# Fitting a minibinder to ribosomal protein uL3

This site on the large ribosomal subunit protein uL3 poses a mixed chemical problem: its strands expose nonpolar side chains among acidic groups and backbone atoms that need hydrogen bonds. A binder has to cover the greasy patches without leaving their polar neighbours unpartnered.

Target sequence: MSNRKALLGKKLGMSQVWDENGFFVPVTLVDVSTNVVTAVKTEESDGYKAVQLGYGAIDPTKVTKPLAGHFAKAGVTPRRHLVEVRTDDVDQFEAGQELAADLFEEGAEVDVTGTTKGKGFAGTIKRWGFKSYRRTHGSHKNERRPGSVGACATPSRILKGKRMAGRMGHVTATTQNLIIVSADVENGILAIKGAIPGPKGGIVLVRSAVKGA

Starting minibinder, 73 residues: GHHDRYDSAMGRAIARLSEPERPARRARAERELRRLRRRMGEAASGAAPLSRAEFRENLRAQIRTLTELMYLD

This is the structural model for those sequences.
Amino acid sequence: MSNRKALLGKKLGMSQVWDENGFFVPVTLVDVSTNVVTAVKTEESDGYKAVQLGYGAIDPTKVTKPLAGHFAKAGVTPRRHLVEVRTDDVDQFEAGQELAADLFEEGAEVDVTGTTKGKGFAGTIKRWGFKSYRRTHGSHKNERRPGSVGACATPSRILKGKRMAGRMGHVTATTQNLIIVSADVENGILAIKGAIPGPKGGIVLVRSAVKGA
Amino acid sequence: GHHDRYDSAMGRAIARLSEPERPARRARAERELRRLRRRMGEAASGAAPLSRAEFRENLRAQIRTLTELMYLD
């Protein structure tokens, strides 16, 4: 049974706190100040259980009419980022509900998911696509007779097209079993021990750990 | 980023500071952070113990102060 609590947040950066044992403990600070429940999914109405979260206030004039209707139906001001979180514990949530940092207890274990840059994959494609094809096939001895096969250029173009559509710079990663060091409701800040995925300013999803204690 | 400052009340408040106010606010936050860390050092040495609640309050204050410094950058 999964009763996963969740908050969306924005990674503010890393810093250090001095603990009671005299050690500097690295922490990542995450803003979670604008979380709302925008929809609740149930078996009866939707065929599955989930909570939809919204984060990041946005100017109502920048929202499409269908989304504006969605937010109005939920009774909340618009949010820039929406995510669904599958959980069995949907009866404890309702559309329009604001969620605060105290959704997580201090000391709780969490899994943090973010989007990272996918540099290595894009770089590999560049290296492979051009030089290999131009020099293969023993050129003078016909290593290069295949140049008549326009396919050499075509494969590179096809690969580029497909990769640009789905892969450039958007790899999700999850770090599991991190510890909440502090939850500040007044200022909407979570402090999480260690590093979390993604760049400063990136959006992250903080969920109760799957393998929590 | 400047968008981070508009997501929270603290960020918005700091975004409204004038240019002369920012260095003073930073210096105050830096002094507070030093005070909080000195207090933890006193507890770690055994010279002035903290209760569990007082320790948690200090950690929260360190976090709040560090967040303020991040918004001031």
């Amino acid at each position: 049974m999964s009763n996963r609590k969740a908050l969306l947040g924005k990674k503010l950066g890393m810093s250090q706190v001095w603990d009671e044992n005299g050690f500097f403990v690295p922490v990542t600070l995450v803003d979670v100040s604008t979380n709302v429940v925008t929809a609740v999914k149930t078996e009866e109405s939707d065929g599955y259980k989930a909570v939809q979260l919204g984060y990041g206030a946005i100017d109502p004039t920048k929202v499409t009419k269908p989304l504006a209707g969605h937010f109005a139906k939920a009774g909340v001001t618009p949010r820039r980022h929406l995510v669904e979180v599958r959980t069995d514990d949907v009866d404890q949530f309702e559309a329009g509900q604001e969620l605060a940092a105290d959704l997580f207890e201090e000391g709780a274990e969490v899994d943090v998911t973010g989007t990272t840059k996918g540099k290595g994959f894009a770089g590999t494609i560049k290296r492979w696509g051009f030089k290999s094809y131009r020099r293969t096939h023993g050129s003078h001895k016909n290593e290069r007779r295949p140049g008549s096969v326009g396919a050499c250029a075509t494969p590179s173009r096809i690969l580029k097209g497909k990769r640009m559509a789905g892969r450039m710079g958007h790899v999700t990663a999850t770090t599991q079993n991190l510890i909440i060091v502090s939850a500040d409701v007044e200022n909407g800040i979570l402090a999480i021990k260690g590093a979390i995925p993604g760049p400063k300013g990136g959006i992250v999803l903080v969920r109760s750990a799957v393998k929590g204690a | 980023g400047h968008h981070d400052r508009y997501d929270s009340a603290m960020g918005r408040a700091i975004a409204r500071l004038s240019e002369p106010e920012r260095p003073a606010r930073r210096a105050r936050a830096e002094r507070e952070l030093r005070r909080l860390r000195r207090r933890m050092g006193e507890a770690a040495s055994g010279a002035a113990p903290l209760s569990r609640a007082e320790f948690r309050e200090n950690l929260r204050a360190q976090i709040r102060t560090l967040t303020e410094l991040m918004y001031l950058d």

All structures and binding effects here are inferred by computation, not observed in experiments. Each candidate is built from and compared with the best design so far, the incumbent. Residues belong to the binder unless marked as the target's.

## p.Arg37Tyr

Arg37 in helix 2 hydrogen-bonds to the target's Gln16 backbone and rests against its Trp18 and Phe24. What does tyrosine do here?

The candidate is expected to be a stronger binder and becomes the incumbent. Tyr37 keeps the same partners, so its ring may simply suit these aromatic neighbours better than a flexible, charged chain.

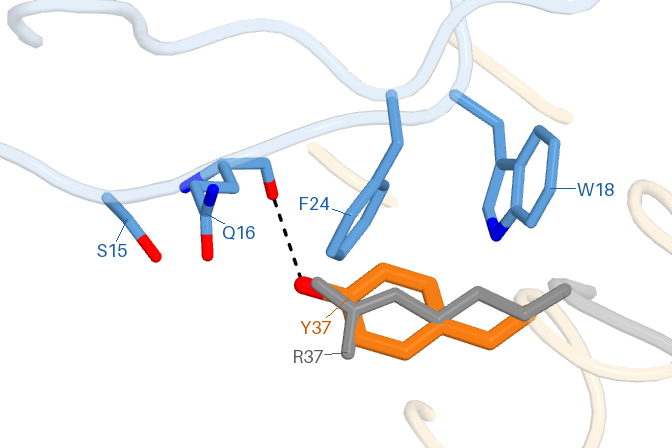
The p.Arg37Tyr mutation, old side chain gray and new orange, with target Gln16, Trp18 and Phe24 in blue. Here and below, any dashes link polar atoms that lie close in one sampled model; the discussion ignores those that don't recur across predictions.

## p.Arg64Leu

Arg64 in helix 3 only grazes target Asn187. Does leucine change anything?

Expected binding stays about level, and the incumbent remains. Leu64 settles against target Asn187, but that polar partner probably offers little hydrophobic reward.

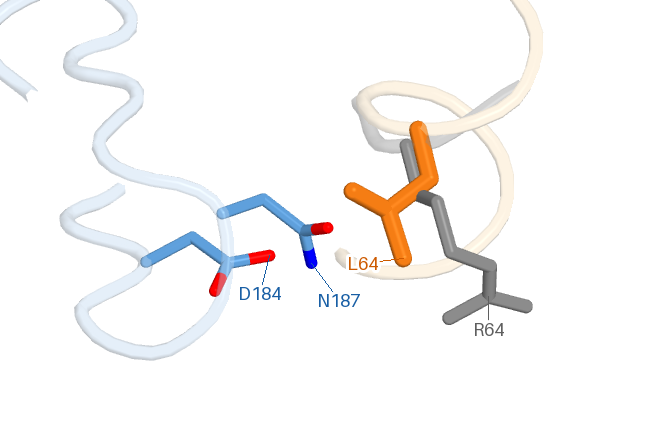
The p.Arg64Leu mutation beside target Asp184 and Asn187.

## p.Asp7Tyr + p.Ser8Arg + p.Tyr37Trp

In the N-terminal loop, Asp7 forms a salt bridge with target Lys10 and hydrogen bonds with target Ser33 and Ala57, while Ser8 brushes the surface. What if both grow larger, along with the ring at 37?

A far weaker binder is expected. Tyr7 lies against target Ser33, Thr34 and Ala57 without those polar bonds, and Arg8 finds no steady partner. Trp37 keeps its aromatic neighbours but loses the backbone hydrogen bond. Extra bulk apparently cannot replace these polar links.

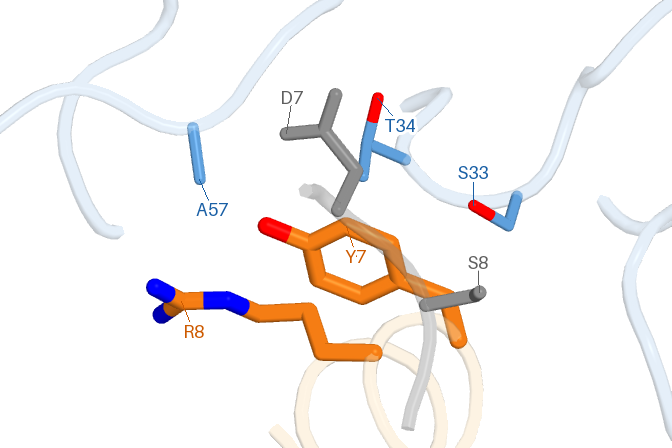
The p.Asp7Tyr + p.Ser8Arg mutations near target Ser33, Thr34 and Ala57, with the old binder overlaid on the new pose.

## p.Asp7Ser + p.Met40Tyr + p.Arg60Trp

Met40 in helix 2 touches target Trp18, and Arg60 in helix 3 pairs with target Glu106. How do aromatics at both positions fare alongside serine in place of Asp7?

This candidate is expected to bind far more weakly. It sits differently, with Ser7 disengaged, Tyr40 against target Gln16 and Phe24, and Trp60 against target Asn187. Losing salt bridges in separate regions may unseat it.

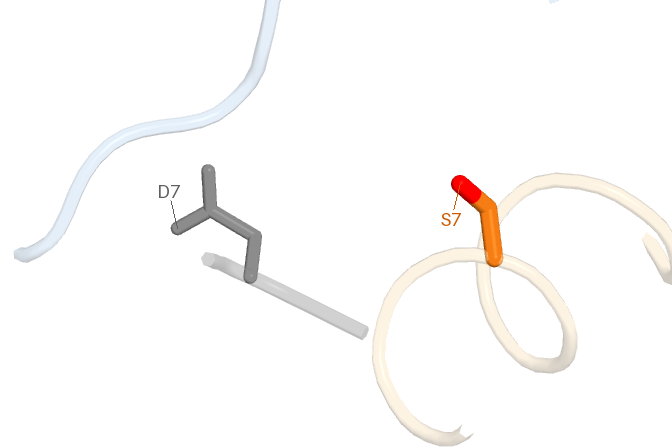
The p.Asp7Ser mutation, with the old binder overlaid on the new pose and no target residue close enough to draw.

## p.Arg5Gly + p.Leu59Ile + p.Ile63Thr + p.Leu66Phe

Arg5 skims target Lys10. Along helix 3, Leu59 meets target Val17 and Val181, Ile63 meets target Leu29 and Ala191, and Leu66 meets target Ser15. What follows from changing all four?

The prediction is a weaker binder. Ile59 trades target Val181 for Asp19, Thr63 adds a hydrogen bond to target Ser182, Phe66 keeps the same neighbour, and Gly5 is free. Tyr37 also loses its hydrogen bond. Poorer nonpolar packing may outweigh the new polar contact.

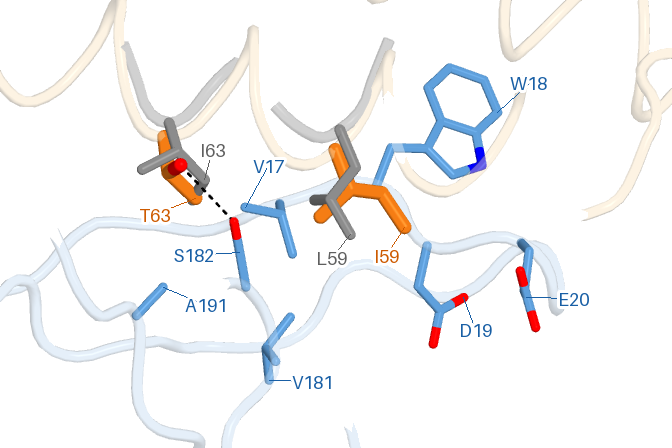
The p.Leu59Ile + p.Ile63Thr mutations among target Val17, Asp19, Val181, Ser182 and Ala191.

## p.Ala9Pro + p.Tyr37Arg + p.Phe55Ala + p.Met70Ile

Ala9 in helix 1 has no steady partner. In helix 3, Phe55 leans on target Glu20, and Met70 covers target Leu12, Gly13, Met14 and Leu29. What if these change while position 37 returns to arginine?

Neither a stronger nor a weaker binder is expected, so the incumbent stays. Pro9 remains free, Arg37 and Ala55 keep their positions' partners, and Ile70 loses target Met14. The contacts do not explain why giving up Tyr37 carries no net cost here.

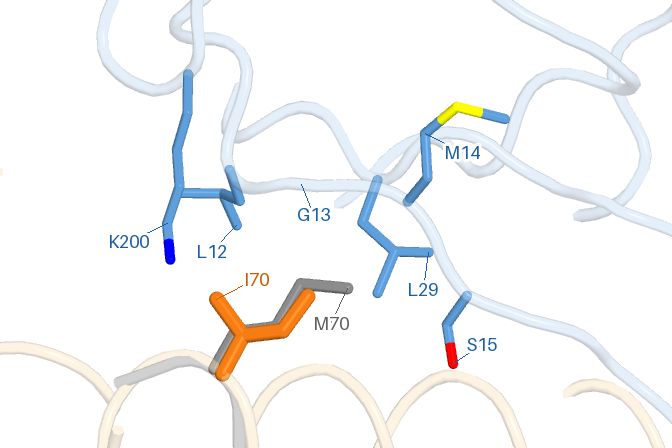
The p.Met70Ile mutation beside target Leu12, Gly13, Met14 and Leu29.

## p.Asp7Gln + p.Met10Asn + p.Met40Asn + p.Leu59Tyr

Asp7 holds its polar network, Met10 grazes target Asn187, Met40 touches target Trp18, and Leu59 spans target Val17 and Val181. How do three amides and a tyrosine compare?

They are expected to make a far weaker binder, in a different pose. Gln7 and Asn10 lack steady contacts, Asn40 hydrogen-bonds to target Gln16, and Tyr59 lies on target Ser15, Val17 and Leu29. A released loop and an oversized residue at 59 are plausible causes.

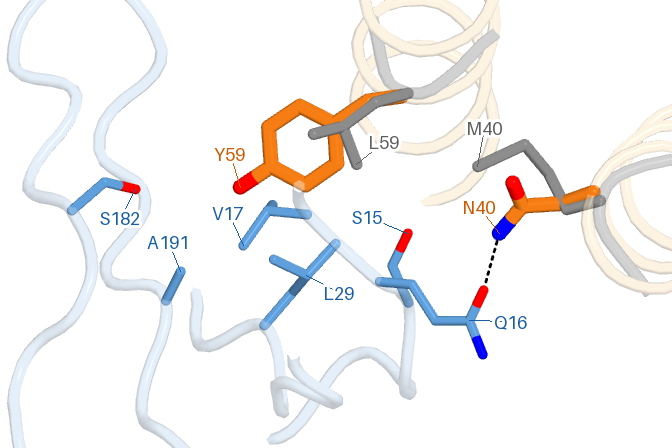
The p.Met40Asn + p.Leu59Tyr mutations near target Ser15, Gln16, Val17 and Leu29, with the old binder overlaid on the new pose.

## p.Phe55Thr

Phe55 contacts only target Glu20. What happens when threonine takes its place?

Expected binding is far weaker, and the candidate cannot be placed reliably on the target. Alanine was tolerated here amid other mutations, so ring loss alone is an unconvincing explanation. Threonine's β-branch may disturb helix 3.

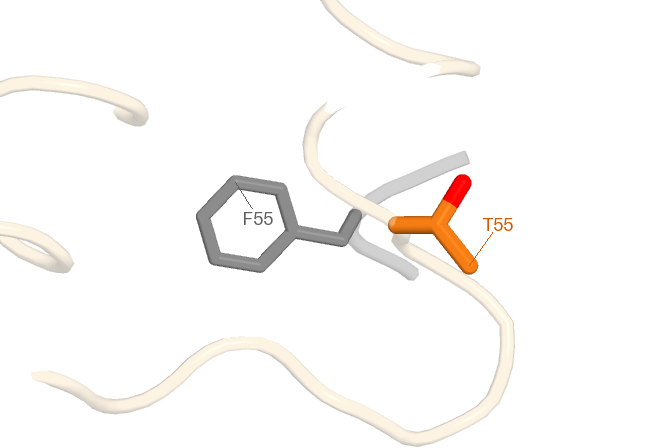
The p.Phe55Thr mutation, with the old binder overlaid on the new pose and no target residue within drawing range.

## p.Met70Ile

Met70 reaches across target Leu12, Gly13, Met14 and Leu29. How does isoleucine fare without accompanying mutations?

Alone, it is expected to give a weaker binder. Contact with target Met14 disappears again, suggesting that methionine's longer, unbranched chain fits this patch better. The other mutations may have masked that cost earlier.

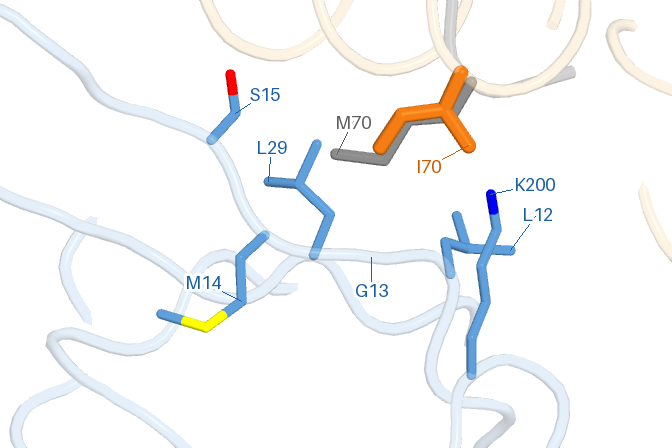
The lone p.Met70Ile mutation with target Leu12, Gly13, Met14 and Leu29.

## p.Pro23Ala + p.Arg52Lys + p.Phe55Ala + p.Leu66Ile

Pro23 in helix 2 and Arg52 in helix 3 make no lasting contact, while Phe55 and Leu66 touch target Glu20 and Ser15, respectively. What comes of replacing them together?

A slightly stronger binder is expected, and all four mutations enter the incumbent. Ile66 adds target Leu29, while Ala55 retains target Glu20, which Lys52 brushes and Arg56 now pairs with. Better packing or a steadier helix without proline could contribute, but neither effect is isolated.

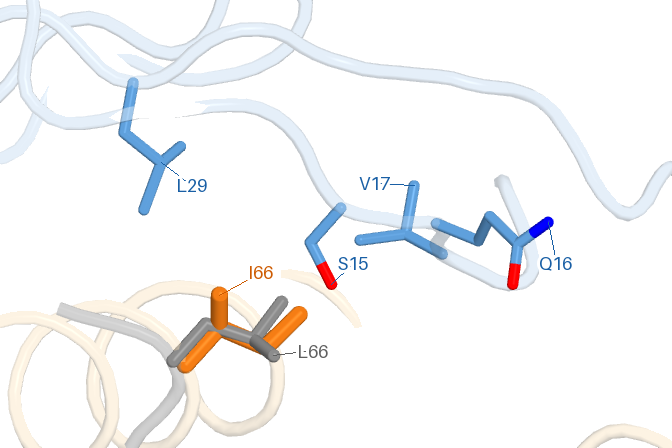
The p.Leu66Ile mutation beside target Ser15 and Leu29.

## p.His3Asp + p.Arg5Asp + p.Ile66Ala

His3 is free, Arg5 skims target Lys10, and Ile66 covers target Ser15 and Leu29. What does a more acidic loop do when combined with alanine at 66?

The candidate is expected to bind about as well as the incumbent, which stays. The Asp5 backbone hydrogen-bonds to target Lys10, Ala66 scarcely reaches its neighbours, and Met70 loses some packing. New polar contacts, including a salt bridge from Arg64 to target Asp184, may compensate.

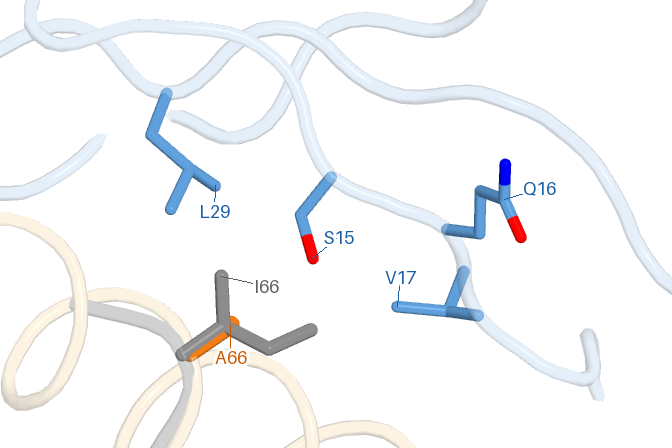
The p.Ile66Ala mutation beside target Ser15 and Leu29.

## p.Asp7Glu + p.Arg60Asn + p.Gln62Met + p.Met70Ser

Asp7 and Arg60 pair with target Lys10 and Glu106, Gln62 in helix 3 hydrogen-bonds to the target's Trp18 backbone, and Met70 covers the patch around target Leu12. How does the design respond to these replacements?

It is expected to become a far weaker binder. Glu7 preserves its salt bridge, but Asn60 has only a hydrogen bond to target Ser182. Met62 packs without the backbone bond, and Ser70 hardly reaches target Leu12. The losses along helix 3 seem the likelier cause.

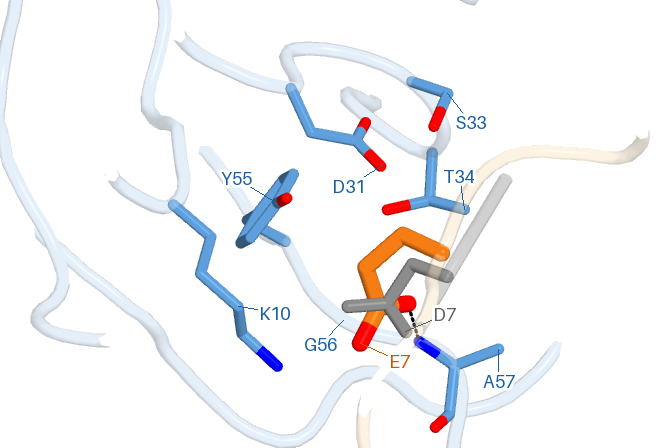
The p.Asp7Glu mutation among target Lys10, Ser33, Tyr55, Gly56 and Ala57.

## p.His3Glu + p.Lys52Asp + p.Ala55Lys + p.Leu59Trp

His3 is unengaged, Lys52 and Ala55 border target Glu20, and Leu59 touches target Val17, Asp19 and Val181. What do rearranged charges and a tryptophan bring?

Far weaker binding is predicted. Trp59 keeps those neighbours and hydrogen-bonds to the target's Trp18 backbone, while Glu3 stays free. Lys55 rests on target Glu20, but Asp52 puts a negative charge nearby, and Arg56 loses its salt bridges to target Glu20 and Glu106. Repulsion and crowding may both contribute.

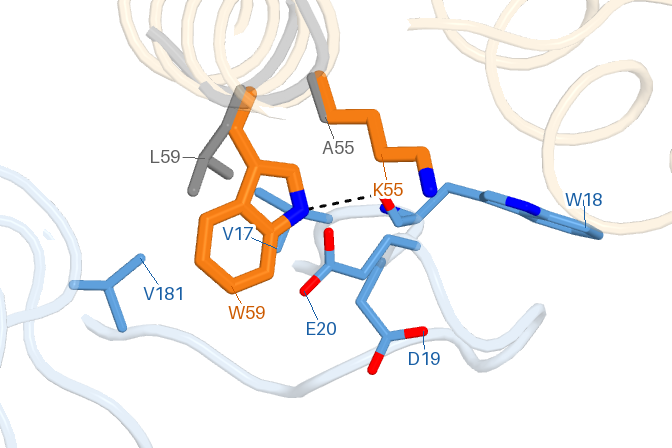
The p.Ala55Lys + p.Leu59Trp mutations near target Val17, Trp18, Asp19, Glu20 and Val181.

## p.Ala9Pro + p.Met40Gly + p.Tyr71Phe

Ala9 has no stable contact, Met40 touches target Trp18, and Tyr71 in helix 3 rests on target Leu12. What is the effect of proline, glycine and phenylalanine?

This candidate is expected to be a slightly stronger binder and becomes the incumbent. Pro9 meets target Asn187, and Phe71 adds target Ile189. That packing may outweigh Gly40's faint contact and the loss of Asp7's salt bridge, though no single mutation can take the credit.

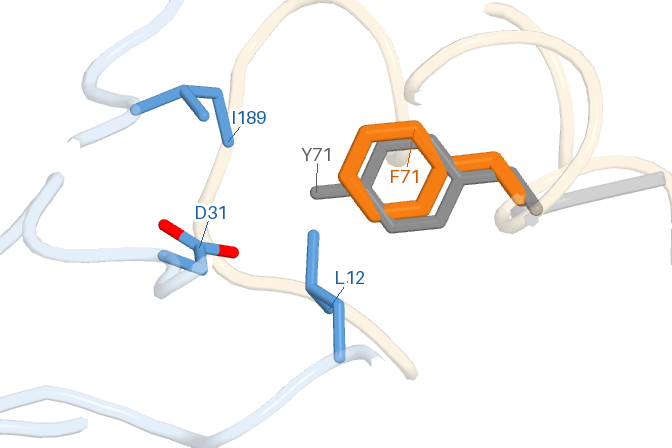
The p.Tyr71Phe mutation beside target Leu12, Asp31 and Ile189.

## p.Ala9Pro + p.Pro23Ala + p.Arg37Tyr + p.Met40Gly + p.Arg52Lys + p.Phe55Ala + p.Leu66Ile + p.Tyr71Phe

These retained mutations make up the best design overall. Its interface is confidently modelled, and it is expected to be a far stronger binder than the start.

Final sequence: GHHDRYDSPMGRAIARLSEPERAARRARAERELRRLYRRGGEAASGAAPLSKAEARENLRAQIRTITELMFLD

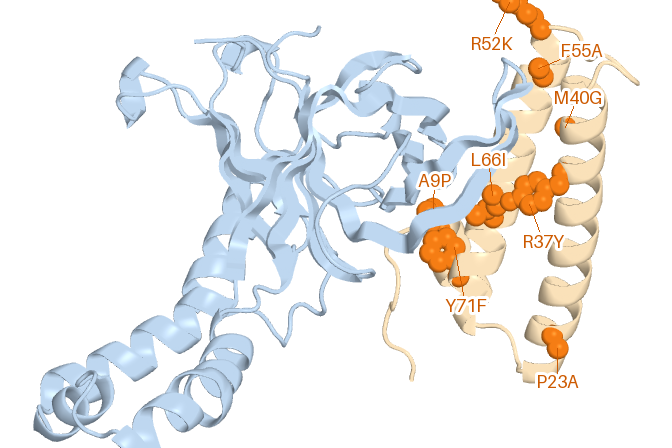
The final complex, target pale blue and binder pale orange, with side chains that differ from the start as orange spheres.

## What does this target want from a binder?

The predictions favor a nonpolar face on helix 3: Leu59 against target Val17 and Val181, Ile63 and Ile66 around target Leu29, and Met70 and Phe71 over target Leu12. Position 70 appears to prefer a long, flexible chain, whereas 66 is more forgiving. On helix 2, they favor tyrosine at 37, combining aromatic packing with a hydrogen bond to the target's Gln16 backbone.

Around this core, they favor Asp7's hydrogen bonds, Arg60's positive charge opposite target Glu106, and Gln62's amide at the target's Trp18 backbone, although these positions change only alongside others. They disfavor threonine at 55 and isoleucine at 70 and, less certainly, large aromatics at 59, small polar residues at 63 or 70, and an acid beside target Glu20.